User: The target is a DUF1684 domain-containing protein: MYEPDPRWVREGRFLPFDTPRPVTVGPAVEGLEHVYDSPGQIEFEPAGTRHRLTAFNGSAPGSLMVLFTDRTSGVTTYAANRSLQIAAPDAEGRVTIDFNRAGNLPCAYTDLATCPLPPAENRLPIAVEAGEKIPLERAGRP

The starting design is a 77-residue minibinder: QHHYDGNVTFFAFKDKDGNEIGFVVEMMEEALQNSELRRIFLDFAREMEEKSSQYSAEENYRKIEDFMRKLEEVRNR

This is the structural model for those sequences.
């Protein structure tokens, strides 16, 4: 884990789609495709430039999940992705993006689990030095 | 074609005869932050990485069933 840093807590806005949009994510077992429904996008401005992240449904009703990579991916953090659970947007569509809570999915711990790759727009061009690092079980592996 | 809501994980591995064994489980990074769920997952992953190709299909399915039952027991607390 990185040390928590309040600079990695960001405010954003949820921009819902009119209808859920199917998004094909990542490599799957041959002959099987992973299609996740996207309820919309999250917009935020990490350095004065707008970015839109495609979100998926989170584990709680109305909550969101974001898969992303950044400039730490494959260096200090797991290469394929990290994920964020984001609380349901407020009445004005506002969300809090706390990158300190970025975590690994099961595929970071075992090759037996398939790893969803983030949509291209979720490949952040900055180094997100927050959240979970490469699992000790996988450290030093490609 | 199946549509998932983004909170599932697909597992796939082979048995001793080369048959493909696969299953889907609801397992997110939030669940991996729970120390008991994390331990159940890591024990299963380690065993199956090491031994799934030594087990028959029936033995592998029994291991999957045990894993799923343990997860459900913790989640229902």
């Amino acid at each position: 884990m990185y040390e928590p840093d309040p600079r990695w807590v960001r405010e954003g806005r949820f921009l819902p789609f009119d209808t859920p949009r199917p998004v094909t994510v990542g490599p799957a077992v041959e002959g099987l495709e992973h299609v996740y429904d996207s309820p919309g996008q999250i917009e935020f401005e990490p350095a004065g430039t707008r970015h839109r992240l495609t979100a998926f449904n989170g584990s709680a009703p109305g909550s969101l999940m974001v898969l992303f990579t950044d400039r730490t991916s494959g260096v200090t953090t797991y290469a394929a992705n990290r994920s964020l659970q984001i609380a349901a947007p407020d009445a004005e569509g506002r969300v809090t993006i706390d990158f300190n809570r970025a975590g690994n999915l099961p595929c970071a711990y075992t090759d037996l689990a398939t790893c969803p790759l983030p949509p291209a727009e979720n490949r952040l061009p900055i180094a997100v030095e927050a959240g979970e690092k490469i699992p000790l079980e996988r450290a030093g592996r490609p | 074609q199946h549509h998932y809501d983004g909170n599932v994980t697909f597992f796939a591995f082979k048995d001793k005869d080369g048959n493909e064994i696969g299953f889907v489980v609801e397992m997110m990074e939030e669940a991996l932050q729970n120390s008991e769920l994390r331990r159940i997952f890591l024990d299963f992953a380690r065993e199956m990485e090491e031994k799934s190709s030594q087990y028959s299909a029936e033995e592998n399915y029994r291991k999957i069933e045990d894993f799923m039952r343990k997860l459900e027991e913790v989640r229902n607390r």

Where do they meet?

Model: The binder's first strand pairs with the backbone of target Leu112 and Thr114, while its helices cover target Pro106, Tyr109 and Thr110. Its opening loop lies along target Val35 and Tyr36. Both these structures and the binding changes are computed, not measured.

User: With aspartate in place of binder Leu32, is binding expected to be worse?

Model: Yes, far worse. Leucine rests against target Pro106 and Tyr109, whereas the variant has no reliably predicted placement. Burying a charge against those rings is probably costly.

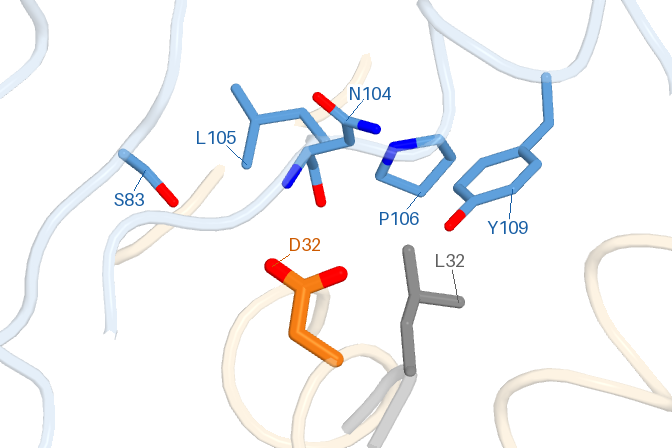
Aspartate (orange) in place of binder Leu32 (gray), with target Leu105, Pro106 and Tyr109 in blue. Only one of the repeated predictions is pictured each time, with dashes for its possible hydrogen bonds; only those that persist from model to model count as bonds in the text.

User: Hypothetically, would aspartate in place of binder Glu29 make binding worse or better?

Model: Worse, by prediction. Glutamate hydrogen-bonds to target Ser83. Aspartate keeps the charge but is a carbon shorter and may not reach, though the variant's position is uncertain.

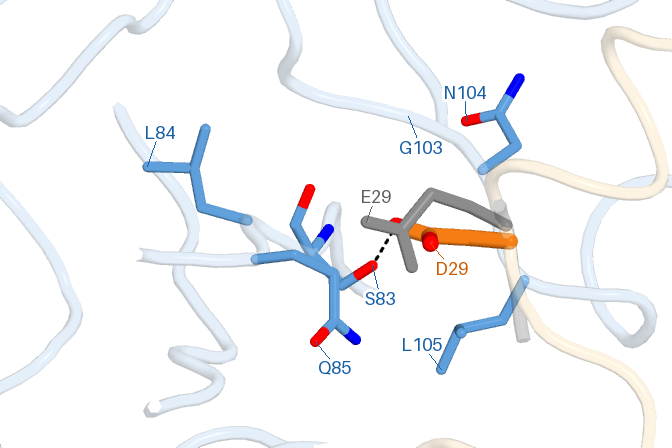
Aspartate in place of binder Glu29, with target Ser83, Gln85 and Gly103.

User: Which direction does predicted binding move with tyrosine in place of binder Phe41 and leucine in place of Glu49?

Model: Sharply downward. From the second helix, Phe41 contacts target Pro106, Tyr109 and Thr110, and Glu49 hydrogen-bonds to target Thr110 and the Asp111 backbone. No dependable complex emerges, and this round cannot separate the substitutions.

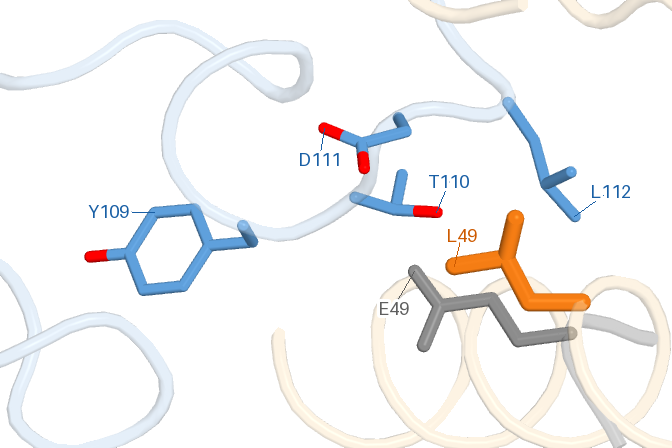
Leucine in place of binder Glu49, overlaid on the earlier pose beside target Thr110 and Asp111.

User: Is tyrosine in place of binder Phe41, alone, predicted to bind worse?

Model: Yes, much worse, with no clear docking. The added hydroxyl may lack room or a polar partner among target Pro106, Tyr109 and Thr110. That substitution could account for the previous round by itself.

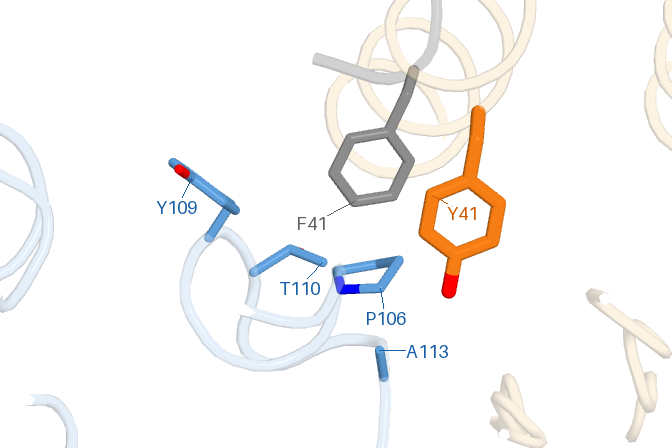
Tyrosine in place of binder Phe41, with target Pro106, Tyr109 and Thr110.

User: Would alanine in place of binder Phe41 be worse or better?

Model: Far worse in the model, which cannot place it reliably. A methyl group presumably leaves a gap against target Pro106 and Tyr109. Together with tyrosine, this suggests a closely fitted nonpolar space.

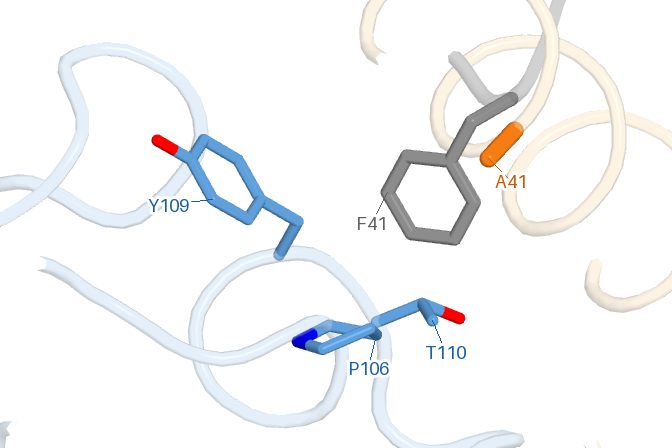
Alanine in place of binder Phe41, overlaid on the earlier pose beside target Pro106, Tyr109 and Thr110.

User: Where does binding go with leucine in place of binder Gln1 and glutamate in place of Phe11?

Model: Steeply downward, as computed, without a settled arrangement. Gln1 hydrogen-bonds to target Glu33, and Phe11 lies against target Leu112 and Ala113. Losing the bond, charging a nonpolar contact, or both could be responsible.

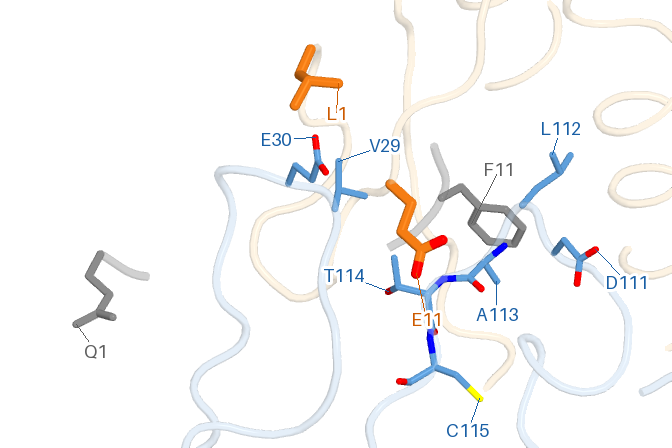
Leucine and glutamate in place of binder Gln1 and Phe11, overlaid on the earlier pose with target Glu30, Leu112 and Ala113.

User: Is tyrosine in place of binder Arg38 expected to weaken binding?

Model: Yes, greatly. Arginine both leans on target Tyr109 and hydrogen-bonds to it. A rigid ring may be unable to do both, although the new contacts are uncertain.

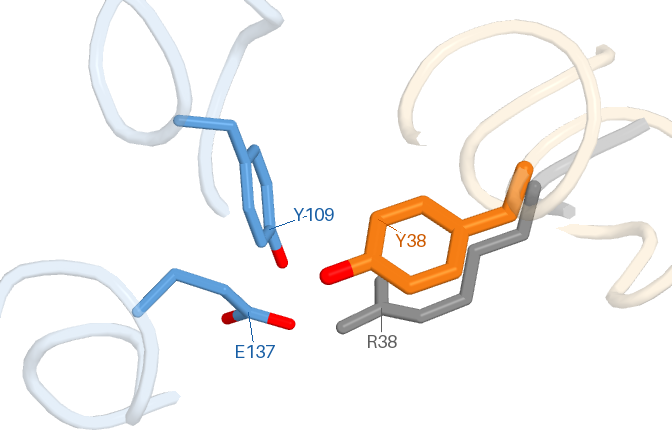
Tyrosine in place of binder Arg38, overlaid on the earlier pose with target Tyr109 and Glu137.

User: Would valine in place of binder Met27 hurt or help?

Model: It hurts predicted binding badly. This loop methionine has no consistent target partner in the starting design, and the variant has no trustworthy placement, so contacts don't explain the loss.

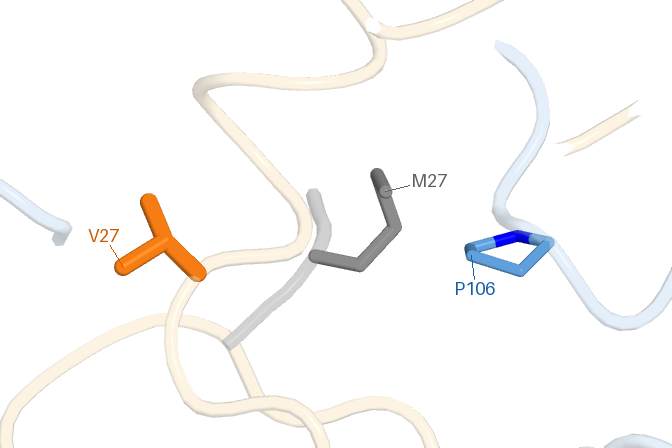
Valine in place of binder Met27, overlaid on the earlier pose near target Pro106.

User: Which way does binding move with methionine in place of binder Val8?

Model: Far downward, by prediction. Val8, on the first strand, only grazes target Tyr36, and the variant's docking is unresolved. Contacts say little here, though branched valine may support the strand better.

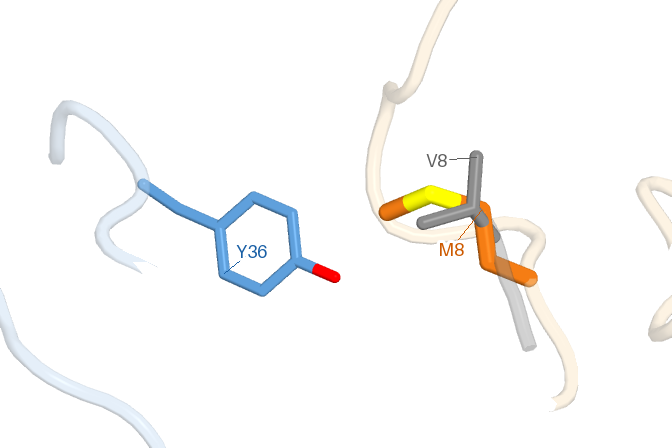
Methionine in place of binder Val8, near target Tyr36.

User: With glutamate in place of binder Ala12 and glycine in place of its Leu32, is modelled binding worse?

Model: Yes, far worse, with no convincing complex. Ala12 pairs backbones with target Leu112, where glutamate might crowd the strand. Glycine removes the side chain covering target Pro106 and Tyr109 and may loosen the first helix. Neither effect is isolated.

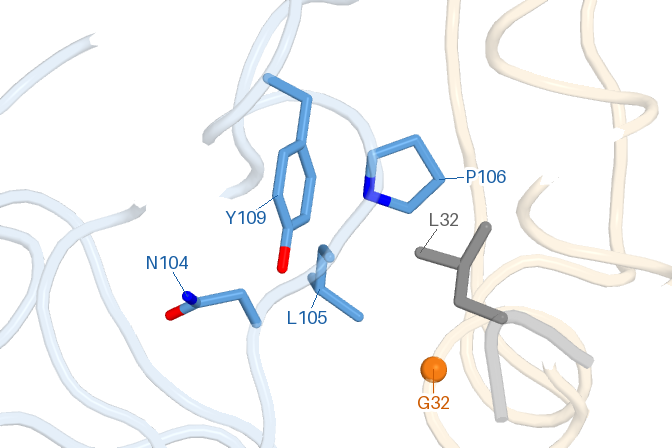
Glycine in place of binder Leu32, with target Pro106 and Tyr109.

User: Hypothetically, would phenylalanine in place of binder Tyr4 and leucine in place of Phe13 be worse or better?

Model: Much worse, as predicted, and the binding mode is unclear. Tyr4 pairs backbones with target Val35 and touches Tyr36, while binder Phe13 meets target Leu112. Both substitutions look mild, and either could be the costly one.

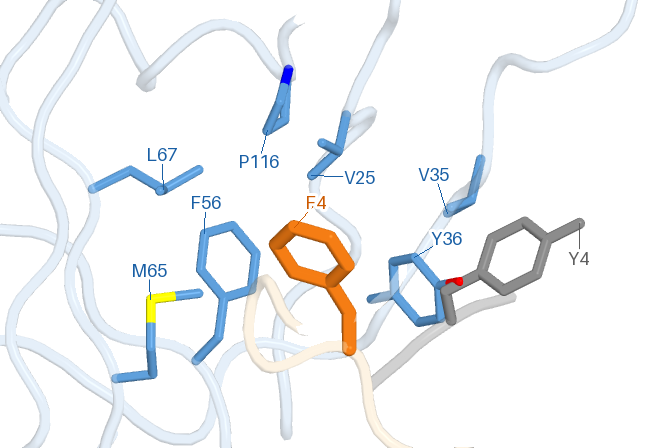
Phenylalanine in place of binder Tyr4, with target Val35, Tyr36 and Phe56.

User: Which direction does binding take with alanine in place of binder Asp5 and leucine in place of Glu49?

Model: The prediction falls steeply and gives no firm placement. Asp5 only brushes target Asn57, while leucine cannot reproduce glutamate's hydrogen bonds to target Thr110 and Asp111. That makes position 49 a plausible but unproven cause.

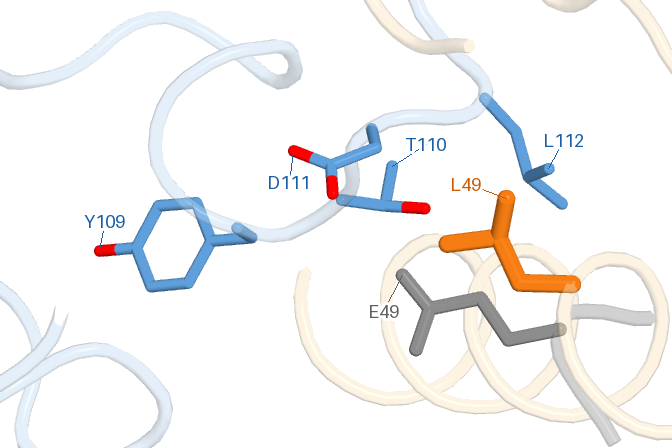
Leucine in place of binder Glu49, overlaid on the earlier pose with target Thr110, Asp111 and Leu112.

User: Is phenylalanine in place of binder Glu29 predicted to bind worse?

Model: Yes, worse, so the start remains the working design. The binder docks differently, trading the hydrogen bond to target Ser83 for ring contacts that include target Tyr36, Phe56 and Met65. These apparently don't make up for leaving the original arrangement.

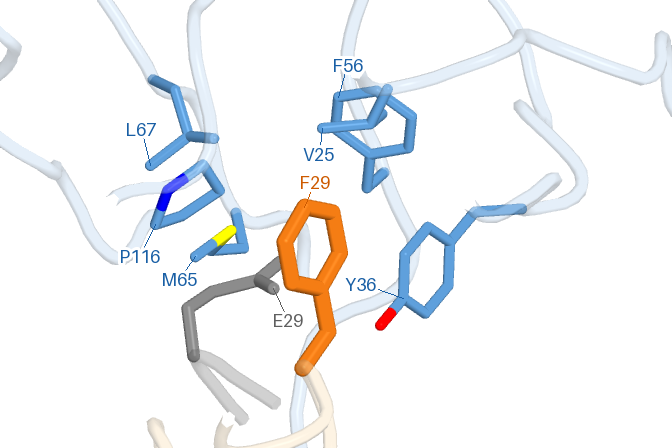
Phenylalanine in place of binder Glu29, with the old binder overlaid on the new pose near target Tyr36, Phe56 and Met65.

User: Would proline in place of binder Gly6, with aspartate in place of Glu29, be worse or better?

Model: Better, by prediction, and this becomes the working design. Glycine only skims the target, but proline sits against target Tyr36 and Phe56. Binder Asp29 touches target Gly103 instead of bonding to Ser83. Binder Asn7 gains hydrogen bonds to the backbone of target Gly58 and Ser59, while binder Phe10 loses target Leu32. Since aspartate alone does worse, proline probably supplies the gain, perhaps by stiffening the loop against those aromatic rings.

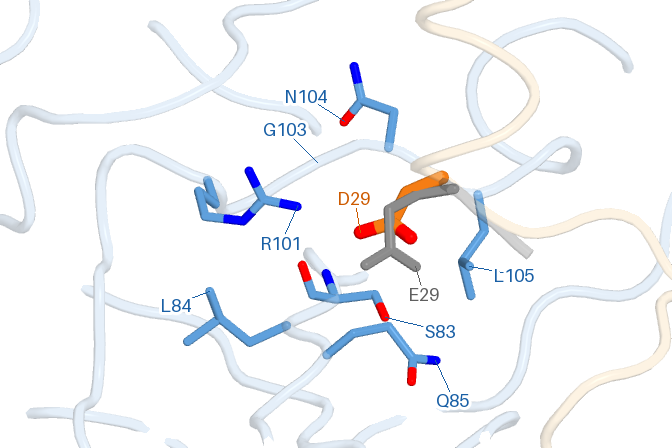
Aspartate in place of binder Glu29, with target Ser83, Gln85 and Gly103.

User: From there, which way does binding move with tryptophan in place of binder Thr9?

Model: Downward in the model, so threonine stays. Both contact target Pro106. Binder Pro6 gains target Met65, but binder Asn7 loses its bond to target Ser59, and binder Met27 and Asp29 part from target Pro106 and Gly103, respectively. The bulky ring may nudge its neighbors away.

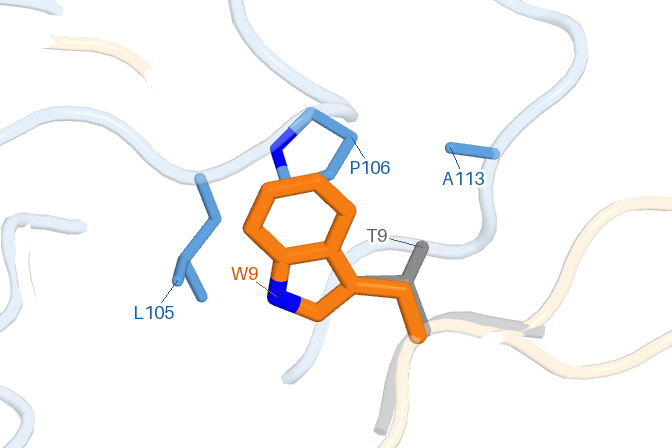
Tryptophan in place of binder Thr9, with target Leu105, Pro106 and Ala113.

User: Is methionine in place of binder Phe11 expected to bind worse?

Model: No, better, and it joins the working design. Methionine keeps the contacts with target Leu112 and Ala113. Binder Arg46 gains a hydrogen bond to the backbone of target Tyr109, while binder Gln1 leaves target Val35. A flexible nonpolar chain may settle here more easily than a ring.

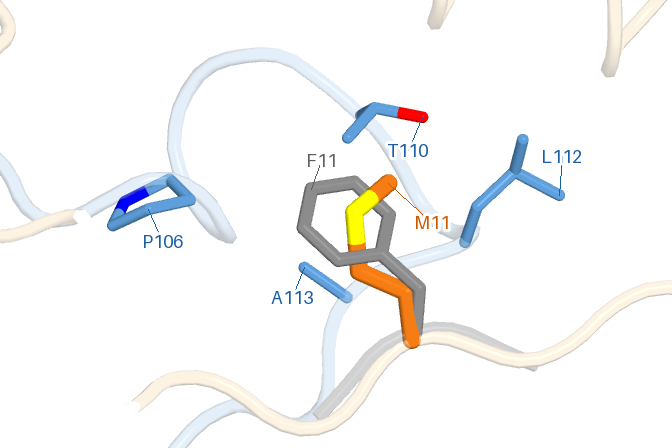
Methionine in place of binder Phe11, with target Leu112 and Ala113.

User: Hypothetically, would leucine in place of binder Asn7 be worse or better?

Model: Better, as computed, and it is kept. Asparagine hydrogen-bonds to the backbone of target Asn57, Gly58 and Ser59, whereas leucine nestles against target Tyr36, Met65 and Leu105. The binder shifts: its Tyr4 leaves target His34 for the loop asparagine held, and its His3 loses target Asp37. Burying nonpolar surface plausibly outweighs the lost bonds.

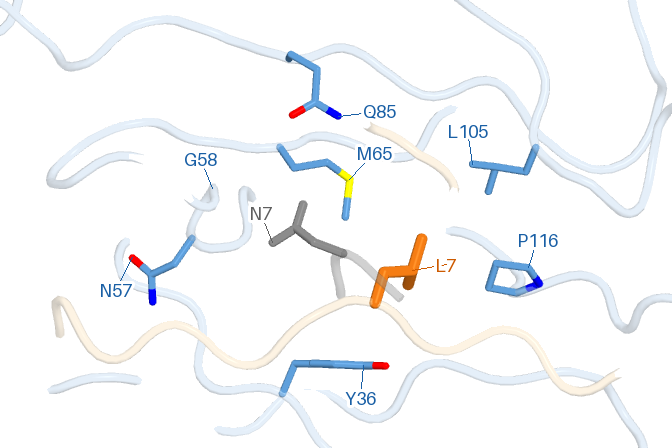
Leucine in place of binder Asn7, with target Tyr36, Met65 and Leu105.

User: Which direction does binding move with proline in place of binder Arg38 and isoleucine in place of Glu49?

Model: Sharply downward in the prediction, with no reliable docking, so neither is kept. Arg38 hydrogen-bonds to target Tyr109 and forms a salt bridge with target Glu132, and Glu49 bonds to target Thr110. The new side chains can do none of this, and proline may disturb the helix. Their separate costs are unknown.

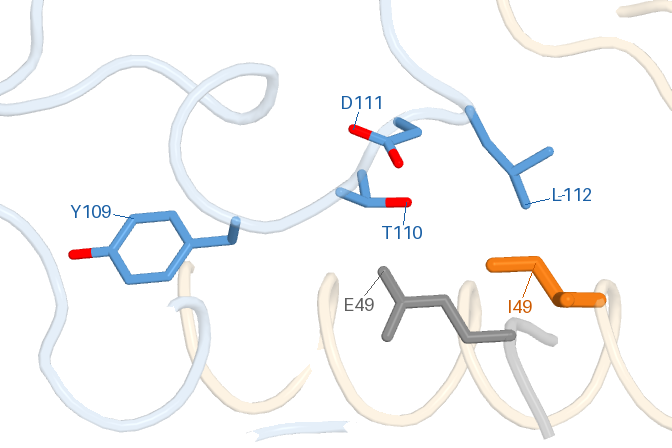
Isoleucine in place of binder Glu49, with target Thr110 and Leu112.

User: Which design comes out best overall?

Model: The one with proline in place of Gly6, leucine in place of Asn7, methionine in place of Phe11 and aspartate in place of Glu29. It is predicted to bind far better than the start, with a confidently modelled interface.

Its sequence is: QHHYDPLVTFMAFKDKDGNEIGFVVEMMDEALQNSELRRIFLDFAREMEEKSSQYSAEENYRKIEDFMRKLEEVRNR

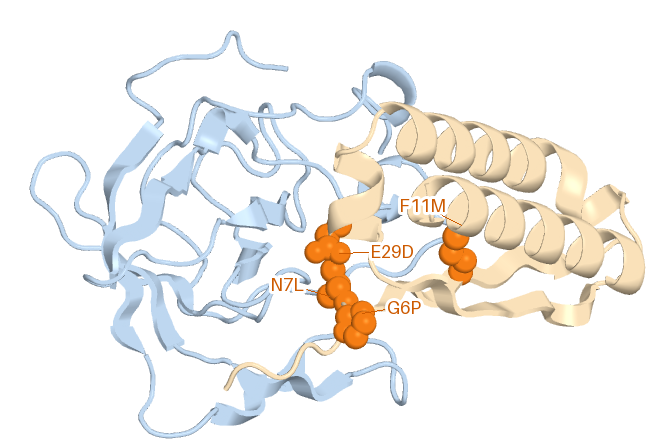
The final complex, with the target pale blue, the binder pale orange and side chains that differ from the start as orange spheres.

User: So what does this target want from a binder?

Model: The predictions favor a strand whose Phe10 and Ala12 pair backbones with target Thr114 and Leu112, with flexible, nonpolar methionine at binder position 11. Over target Pro106 and Tyr109, they favor closely fitted hydrophobic side chains, binder Leu32 and Phe41, flanked by binder Arg38 reaching target Tyr109 and Glu132. Binder Glu49 supplies a hydrogen bond to target Thr110, though it is never changed alone.

In the binder's opening loop, they favor proline at 6 and leucine at 7, the latter facing target Tyr36, Met65 and Leu105. Binder Asp29 ends up bonded to target Gln85, but is not shown to help by itself.

They disfavor a charge at binder position 32, a hydroxyl or a small side chain at 41, and the aromatic rings tried at 9, 29 and 38. They also favor keeping binder Val8 and Met27, where substitutions are costly despite little initial contact with the target.